# Design review: a nanobody against a VOC domain protein

The starting design was a 118-residue nanobody set against a VOC domain-containing protein from Actinomycetota. Nothing was measured at the bench: all structures and effects described here came from computational prediction.

Target: MKLQHVTVPIPHDGGDAARAFYGGLLGLEERDVLPALDPSRFIWFRVGGERELHLMLTDEPPPERPHFCLVTETLEEHAALRARLEGSGVATRDGTQLVGRLRFTCRDPFGNLIELAHLLD

Starting nanobody: QVQLVESGGGLVQAGGSLRLSCAASRSDFRFYVMGWYRQAPGKQRELVADIFTDGGTKYADSVKGRFTIARDNAKNTAYLQMNSLKPEDTAVYYCNAINFKNGALRLWGQGTQVTVSS

The two are predicted to dock like this:
């Protein structure tokens, strides 16, 4: 089996901020929500190939520790992404050093925890 | 409080050029992602271009190769150079600014009209 998507909560009024963060700063491509779903309740982003990140507009708060990880293609992209996030006011935190992986965490505007990593060869 | 003032709009012939300016009233301009959006009559507001704090840019497909966004942090100003204008570019153009330090706060200017005649 393969992971096709993850879903995280955002507030009902969070759509503009979510697009600025995920579409703007992270550079993810937004895609249309499937016709059976109410597009006022979801925002979808493409993440590498056919995988997706789904944002659900809801009253549920973001979880404190559960998170997902996005990886960059190159080390240079990893460093540039961190600098872009910090330069735009997003706090970042180093993760525990792991062999073969560079990583840090941040939170989206609503508190969802995100790991950003580069996998070394 | 940041105030955004757009200028440089107007009437232009198809194939012509305009340069839009967006002046910000605060010295913390360098920490904002700056952008331009547009809204044509009867259409949804759409992104035109963003320029990030690191100088990186993102463009809508419809304007790639014709429009260039730039920033001058010393003058607290963002620019949109629009070349090879088409009637389809006719819209109200809005500057915006966003910073993520305490969540996200998007600020908008009042807009400037761009009209491209054939």
């Amino acid at each position: 089996m393969k992971l096709q998507h993850v879903t995280v909560p955002i507030p009902h009024d969070g759509g503009d901020a979510a697009r600025a963060f995920y579409g703007g700063l992270l550079g993810l491509e937004e895609r249309d929500v499937l016709p059976a779903l109410d597009p006022s309740r979801f925002i979808w982003f493409r993440v590498g190939g056919e995988r997706e990140l789904h944002l659900m507009l809801t009253d549920e708060p973001p979880p404190e520790r559960p998170h997902f990880c996005l990886v960059t293609e190159t080390l240079e992209e990893h460093a540039a992404l961190r600098a872009r996030l910090e330069g735009s006011g997003v706090a970042t935190r180093d993760g525990t050093q792991l062999v073969g992986r560079l990583r840090f965490t941040c939170r989206d505007p609503f508190g969802n925890l995100i790991e950003l990593a580069h996998l070394l060869d | 409080q940041v105030q955004l003032v757009e200028s440089g709009g107007g009437l232009v012939q198809a194939g012509g050029s305009l340069r839009l300016s967006c002046a910000a009233s605060r010295s913390d301009f360098r920490f904002y992602v700056m952008g331009w959006y547009r809204q044509a009559p009867g259409k949804q507001r759409e992104l035109v271009a963003d320029i990030f704090t690191d100088g990186g840019t993102k463009y809508a497909d419809s304007v790639k190769g014709r429009f260039t966004i730039a920033r001058d942090n010393a003058k607290n100003t963002a620019y949109l150079q629009m070349n090879s204008l088409k009637p389809e570019d006719t819209a109200v153009y809005y500057c915006n600014a966003i910073n993520f330090k305490n969540g996200a706060l998007r600020l908008w200017g009042q807009g400037t009209q761009v009209t491209v005649s054939s």

Residues are numbered sequentially along each chain, not by an antibody scheme.

The nanobody sat on a mostly helical surface. In CDR2, F52 lay against target G24, L25 and R84, T53 met target G87, D54 formed a salt bridge with target R84, and K58 hydrogen-bonded to the backbone of target G23. In CDR3, F100 nestled among target A20, F21, L25, S88, V90 and P109, with a backbone hydrogen bond to S88, while A104 touched target A17 and P109.

## A104->F

Against the starting design, A104->F likely won on binding by a wide margin. The CDR3 alanine had touched target A17 and P109, whereas phenylalanine left P109 and spread over D16, A17 and A20. Binder R106 also gained a salt bridge with target D16. Small helical alanines leave room for a flat ring, which probably explained much of the gain. This mutant became the running best.

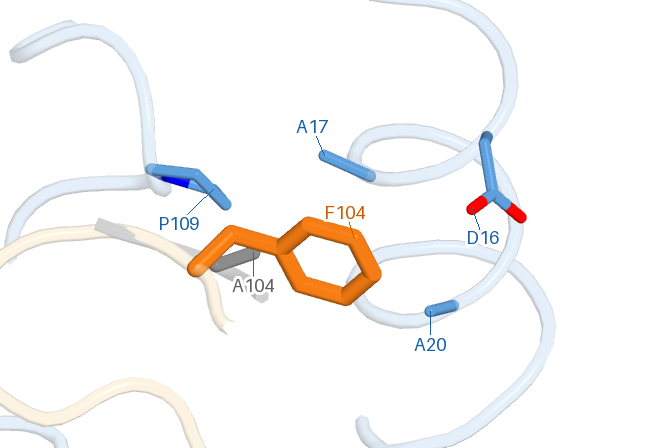
A104->F beside target D16, A17, A20 and P109, with the old side chain gray, the new one orange and target residues blue. The close-ups each come from a single predicted structure, whose polar contacts are dashed; some don't hold up in repeat predictions, and the text doesn't count them.

## K101->V

In a word, the prediction for K101->V was neutral. Lysine and valine both only grazed target S88 and G89, suggesting that this CDR3 side chain contributed little. K101 stayed.

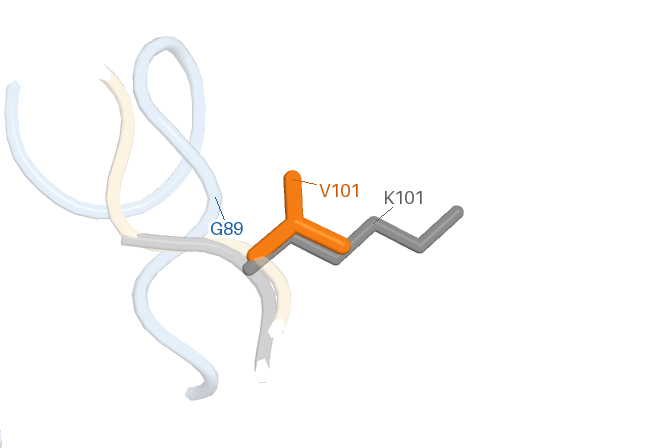
K101->V beside target G89.

## R106->K

The R106->K mutant, built from the running best, was predicted to be the weaker binder. Both CDR3 residues formed a salt bridge with target D16, so the contacts did not explain the loss. Arginine's broad guanidinium group may suit that carboxylate better than a single amine does. R106 was kept.

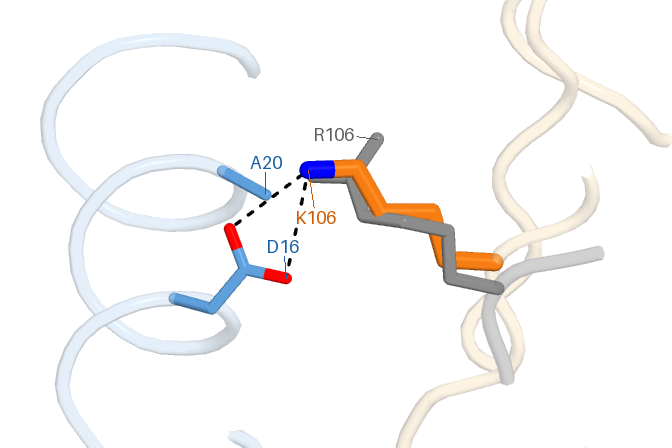
R106->K beside target D16 and A20.

## G103->Y

Relative to the running best, G103->Y seemed in the model to strongly disfavor complex formation. The glycine had just brushed target P109, and the mutant could not be placed reliably. Tyrosine may have been too bulky, or CDR3 may have needed glycine's backbone flexibility. It was dropped.

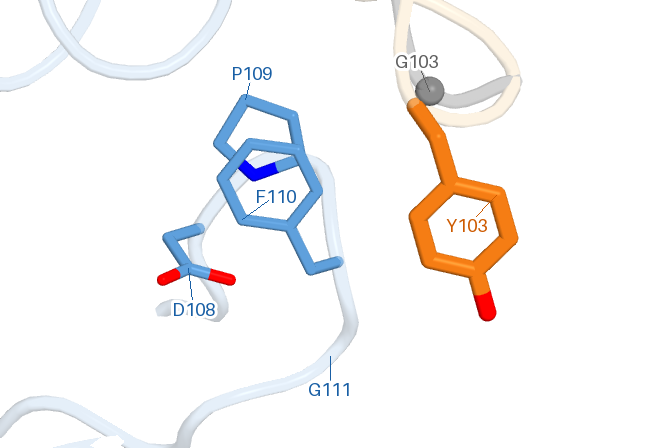
G103->Y beside target D108, P109, F110 and G111.

## D54->E

Against the running best, D54->E likely won on binding. Glutamate kept this CDR2 position's contact and salt bridge with target R84 and also reached A83. Its extra methylene probably let it lie along the helix while still pairing the charges. The mutation was carried forward.

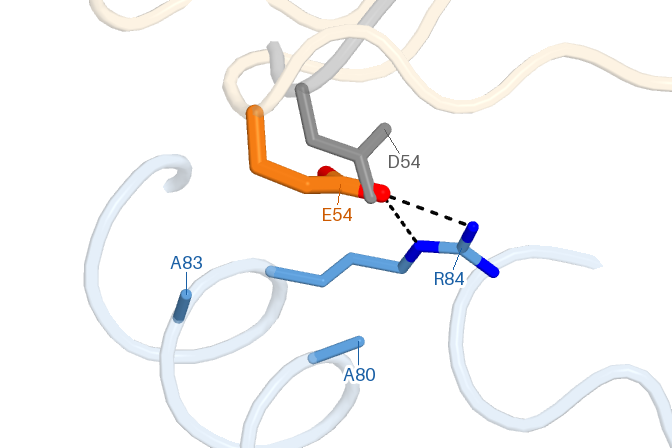
D54->E beside target A80, A83 and R84.

## K101->S

The one-word forecast for K101->S was neutral. Serine settled against target G89, which lysine had only skimmed, and binder N99 gained a hydrogen bond to the backbone of target S88. These additions brought no clear benefit, and K101 remained.

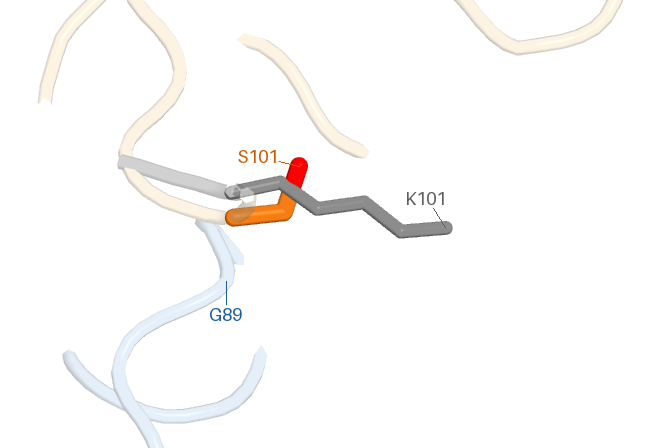
K101->S beside target G89.

## I98->F/N99->T

Built from the running best, I98->F/N99->T was predicted to be the stronger binder. Both original CDR3 residues had been marginal, I98 near target A20 and N99 near target S88. Now F98 covered A20 and L25, and T99 hydrogen-bonded to the S88 backbone. Binder K101 gained a backbone hydrogen bond with target S88 and contact with G89, while binder T53 lost contact with S88.

A fuller hydrophobic patch and a better-secured loop could both have helped, and this mutant did not separate them. The pair entered the running best.

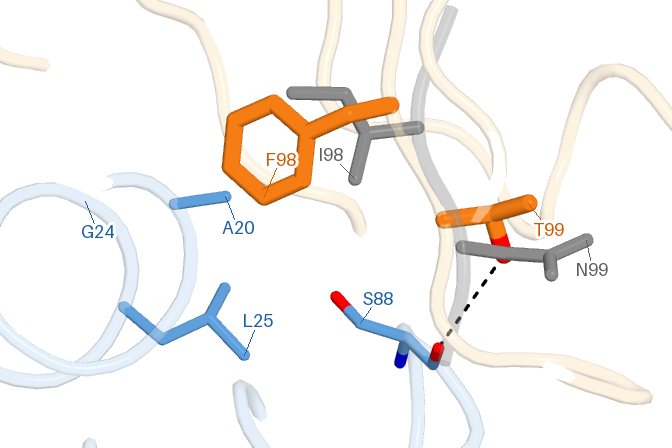
I98->F/N99->T beside target A20, G24, L25 and S88.

## E54->D

Relative to the running best, E54->D appeared in the model to disfavor complex formation. Glutamate had lain against target A83 and R84, but aspartate only grazed A80 and R84, and the salt bridge disappeared. Aspartate had made that bridge in earlier designs, so the longer side chain seemed the more dependable way to reach it. E54 stayed.

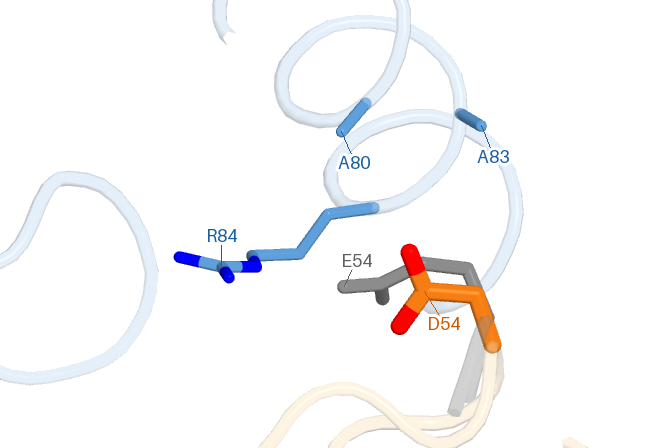
E54->D beside target A80, A83 and R84.

## F100->Q

Against the running best, F100->Q likely lost heavily on binding. The ring had occupied a hydrophobic site formed by target A20, F21, L25, V90 and P109, and with glutamine no trustworthy binding arrangement emerged. A polar amide is costly to bury among such residues, suggesting that F100 anchored the interface. It was retained.

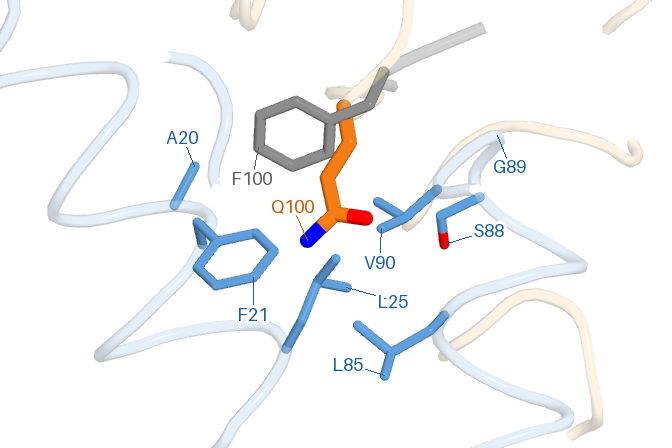
F100->Q, laid onto the earlier design's pose, beside target A20, F21, L25, L85, S88, G89 and V90.

## F104->M

Summed up in a word, the prediction for F104->M was worse. Of the ring's contacts with target D16, A17 and A20, methionine kept only A17. A flexible hydrophobic chain apparently covered this helix less well than a broad ring, so F104 stayed.

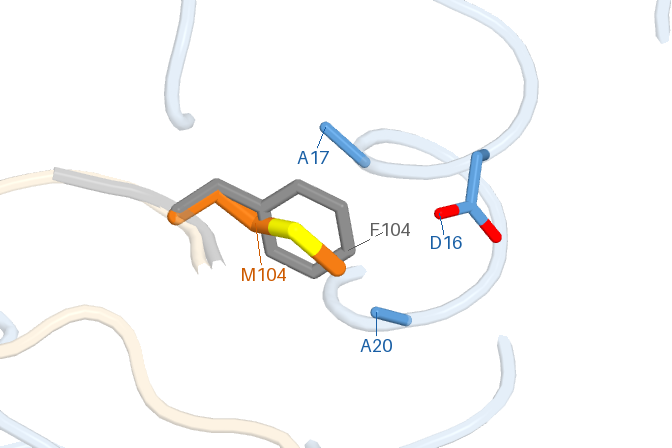
F104->M beside target D16, A17 and A20.

## T53->N/R106->S

The T53->N/R106->S mutant was predicted to be a far weaker binder than the running best. Asparagine kept threonine's contact with target G87 and added a hydrogen bond to its backbone. Serine gave up arginine's contact and salt bridge with target D16, and binder F52 slipped off target G24. The lost charge pair was a plausible cause, though neither mutation was tested alone. Both were dropped.

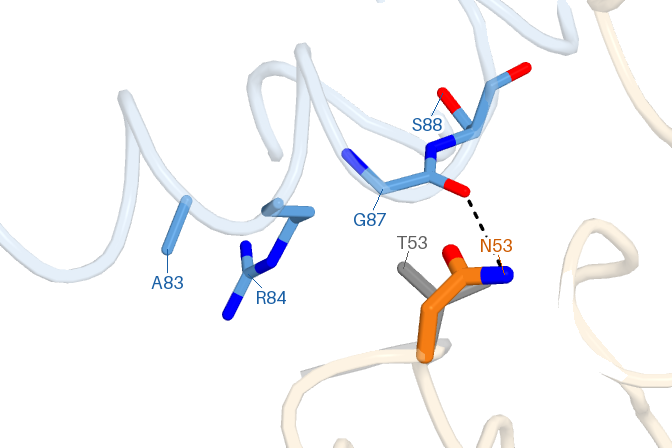
T53->N, from the double mutant, beside target A83, R84, G87 and S88.

## F98->L

Relative to the running best, F98->L seemed to disfavor the modelled complex. Leucine still met target A20 but no longer reached L25, although binder F100 picked up contact with target S88. Phenylalanine's span across the patch probably mattered, and it was kept.

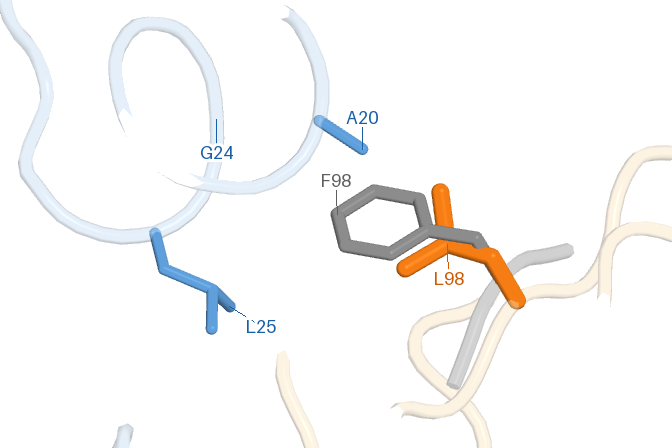
F98->L beside target A20, G24 and L25.

## G56->I/F104->A

Against the running best, G56->I/F104->A likely lost on binding by a wide margin. At CDR2 position 56, isoleucine only grazed target R84, as glycine had. A104 abandoned target D16, A17 and A20 for P109. Binder F98, F100 and R106 gained contacts with target G24, S88 and A20 respectively, while binder E54 lost target A83.

The earlier single mutants at 104 pointed to the missing ring, though a cost from isoleucine could not be excluded. Neither mutation was kept.

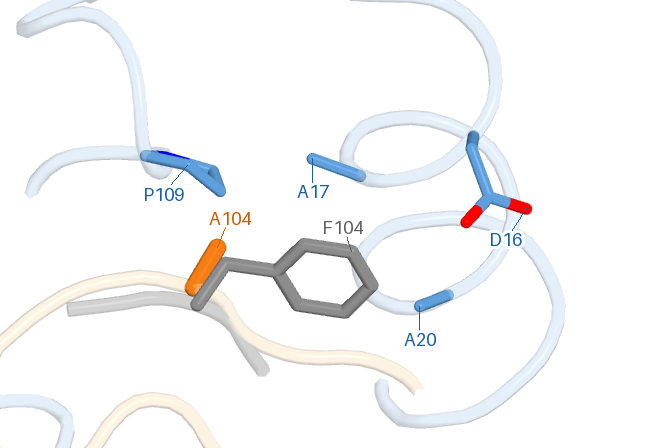
F104->A, from the double mutant, beside target D16, A17, A20 and P109.

## T53->D

In one word, T53->D was predicted to be worse. Both residues rested against target G87, so the contacts offered no explanation. Placing a carboxylate by the helix backbone, next to binder E54, may have been unfavorable. T53 stayed.

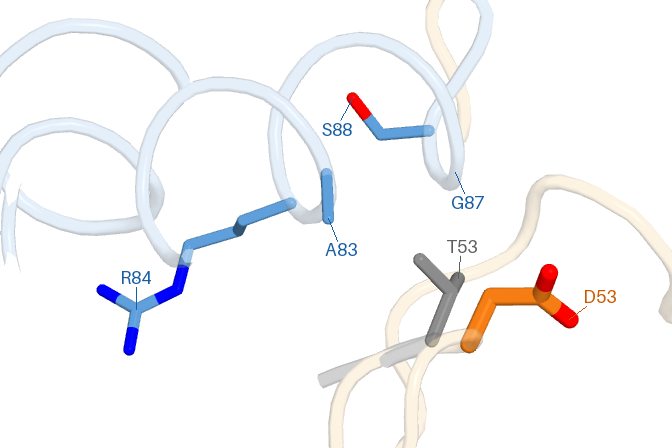
T53->D beside target A83, R84, G87 and S88.

## F52->W

The F52->W mutant, made from the running best, was the weaker binder in the prediction. Tryptophan kept target R84 and hydrogen-bonded to the G24 backbone, but lost phenylalanine's snug contact with G24 and L25. Binder F98 gained target G24, and binder E54 lost target A83. The larger ring probably fitted less well between the helices, and it was rejected.

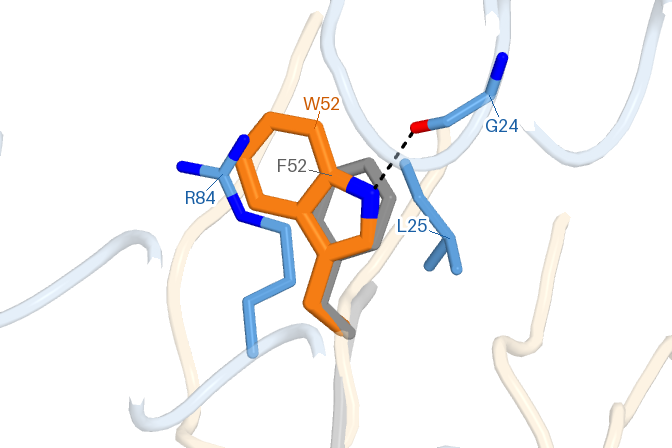
F52->W beside target G24, L25 and R84.

## F52->D

Relative to the running best, F52->D was computed to strongly disfavor complex formation. Aspartate formed a salt bridge with target R84 but left G24 and L25, while binder E54 lost its own contact and bridge with R84. In effect, the mutant seemed to sacrifice hydrophobic cover just to move an existing charge pair. F52 was retained.

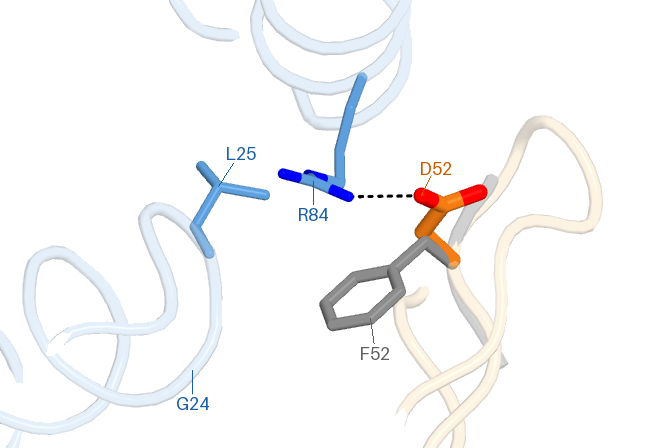
F52->D beside target G24, L25 and R84.

## F52->Y/K58->G

Against the running best, F52->Y/K58->G likely lost on binding. Tyrosine kept target L25 and R84 but traded the ring's contact with G24 for a hydrogen bond to its backbone. Binder K58 by then only skimmed target G23 and G27, and glycine made no lasting contact. Either mutation could have been responsible, and neither was carried forward.

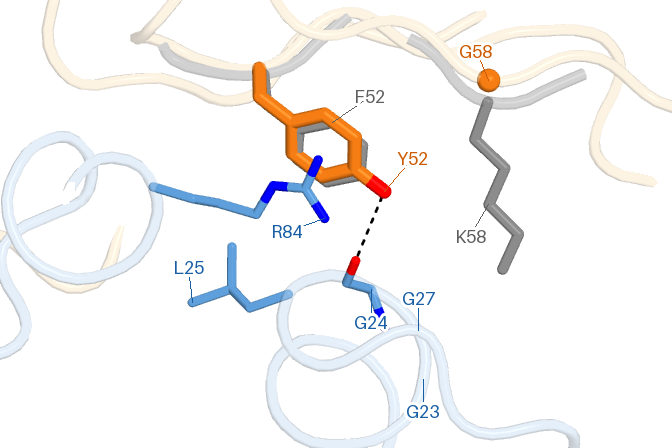
F52->Y/K58->G beside target G23, G24, L25, G27 and R84.

## E54->F/F98->W

The short verdict predicted for E54->F/F98->W was much worse. F54 touched target A83 and G87 but lacked glutamate's contact and salt bridge with R84. W98 kept target A20 and L25 and added G24, and binder T53 gained a hydrogen bond to the backbone of target G87. The missing bridge was the likelier cause, although tryptophan was never tested alone. The pair was dropped.

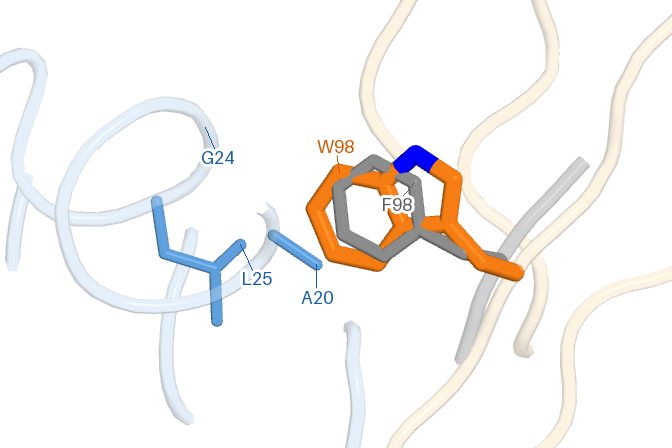
F98->W, from the double mutant, beside target A20, G24 and L25.

## F52->I

Built from the running best, F52->I was expected to be the weaker binder. Isoleucine held target R84 but lost G24 and L25, and the interface shifted. Binder F31 and V33 reached target G89 and S88 respectively, and binder D50 formed a salt bridge with target R84. Meanwhile, binder T53 left target G87, and binder E54 no longer lay against target A83 and R84. A branched side chain apparently could not stand in for the ring, so F52 stayed.

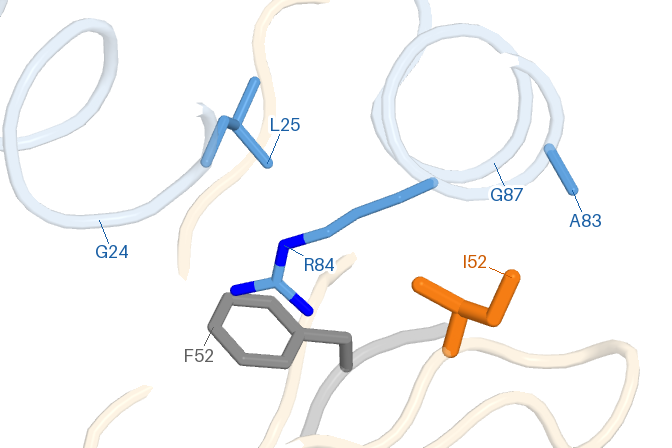
F52->I beside target G24, L25, A83, R84 and G87.

## The overall best

The best design carried A104->F/D54->E/I98->F/N99->T. It was predicted to bind far better than the start, with a confidently modelled interface.

Final nanobody: QVQLVESGGGLVQAGGSLRLSCAASRSDFRFYVMGWYRQAPGKQRELVADIFTEGGTKYADSVKGRFTIARDNAKNTAYLQMNSLKPEDTAVYYCNAFTFKNGFLRLWGQGTQVTVSS

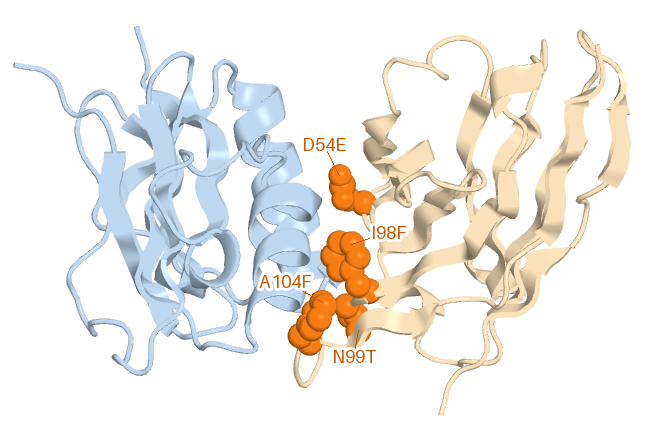
The final complex, with the target pale blue, the binder pale orange and side chains that differ from the start as orange spheres.

## What this target wants

The predictions favored phenylalanine at four binder positions: F100 in the hydrophobic site around target F21, L25 and V90, F98 across target A20 and L25, F104 over target D16, A17 and A20, and F52 against target G24, L25 and R84. Around these rings they favored two charge pairs, binder E54 with target R84 and binder R106 with target D16, with glutamate preferred to aspartate and arginine to lysine.

The favored design also held the backbone of target S88 through binder T99, F100 and K101, and kept T53 against target G87. The side chain at 101 mattered little among those tried.

The predictions argued against tyrosine in place of binder G103, aspartate at 52 or 53, glutamine at 100, and non-aromatic substitutes for the four rings. Even a larger ring was disfavored at 52, and extra hydrogen bonds did not rescue mutants that gave up hydrophobic cover or a charge pair.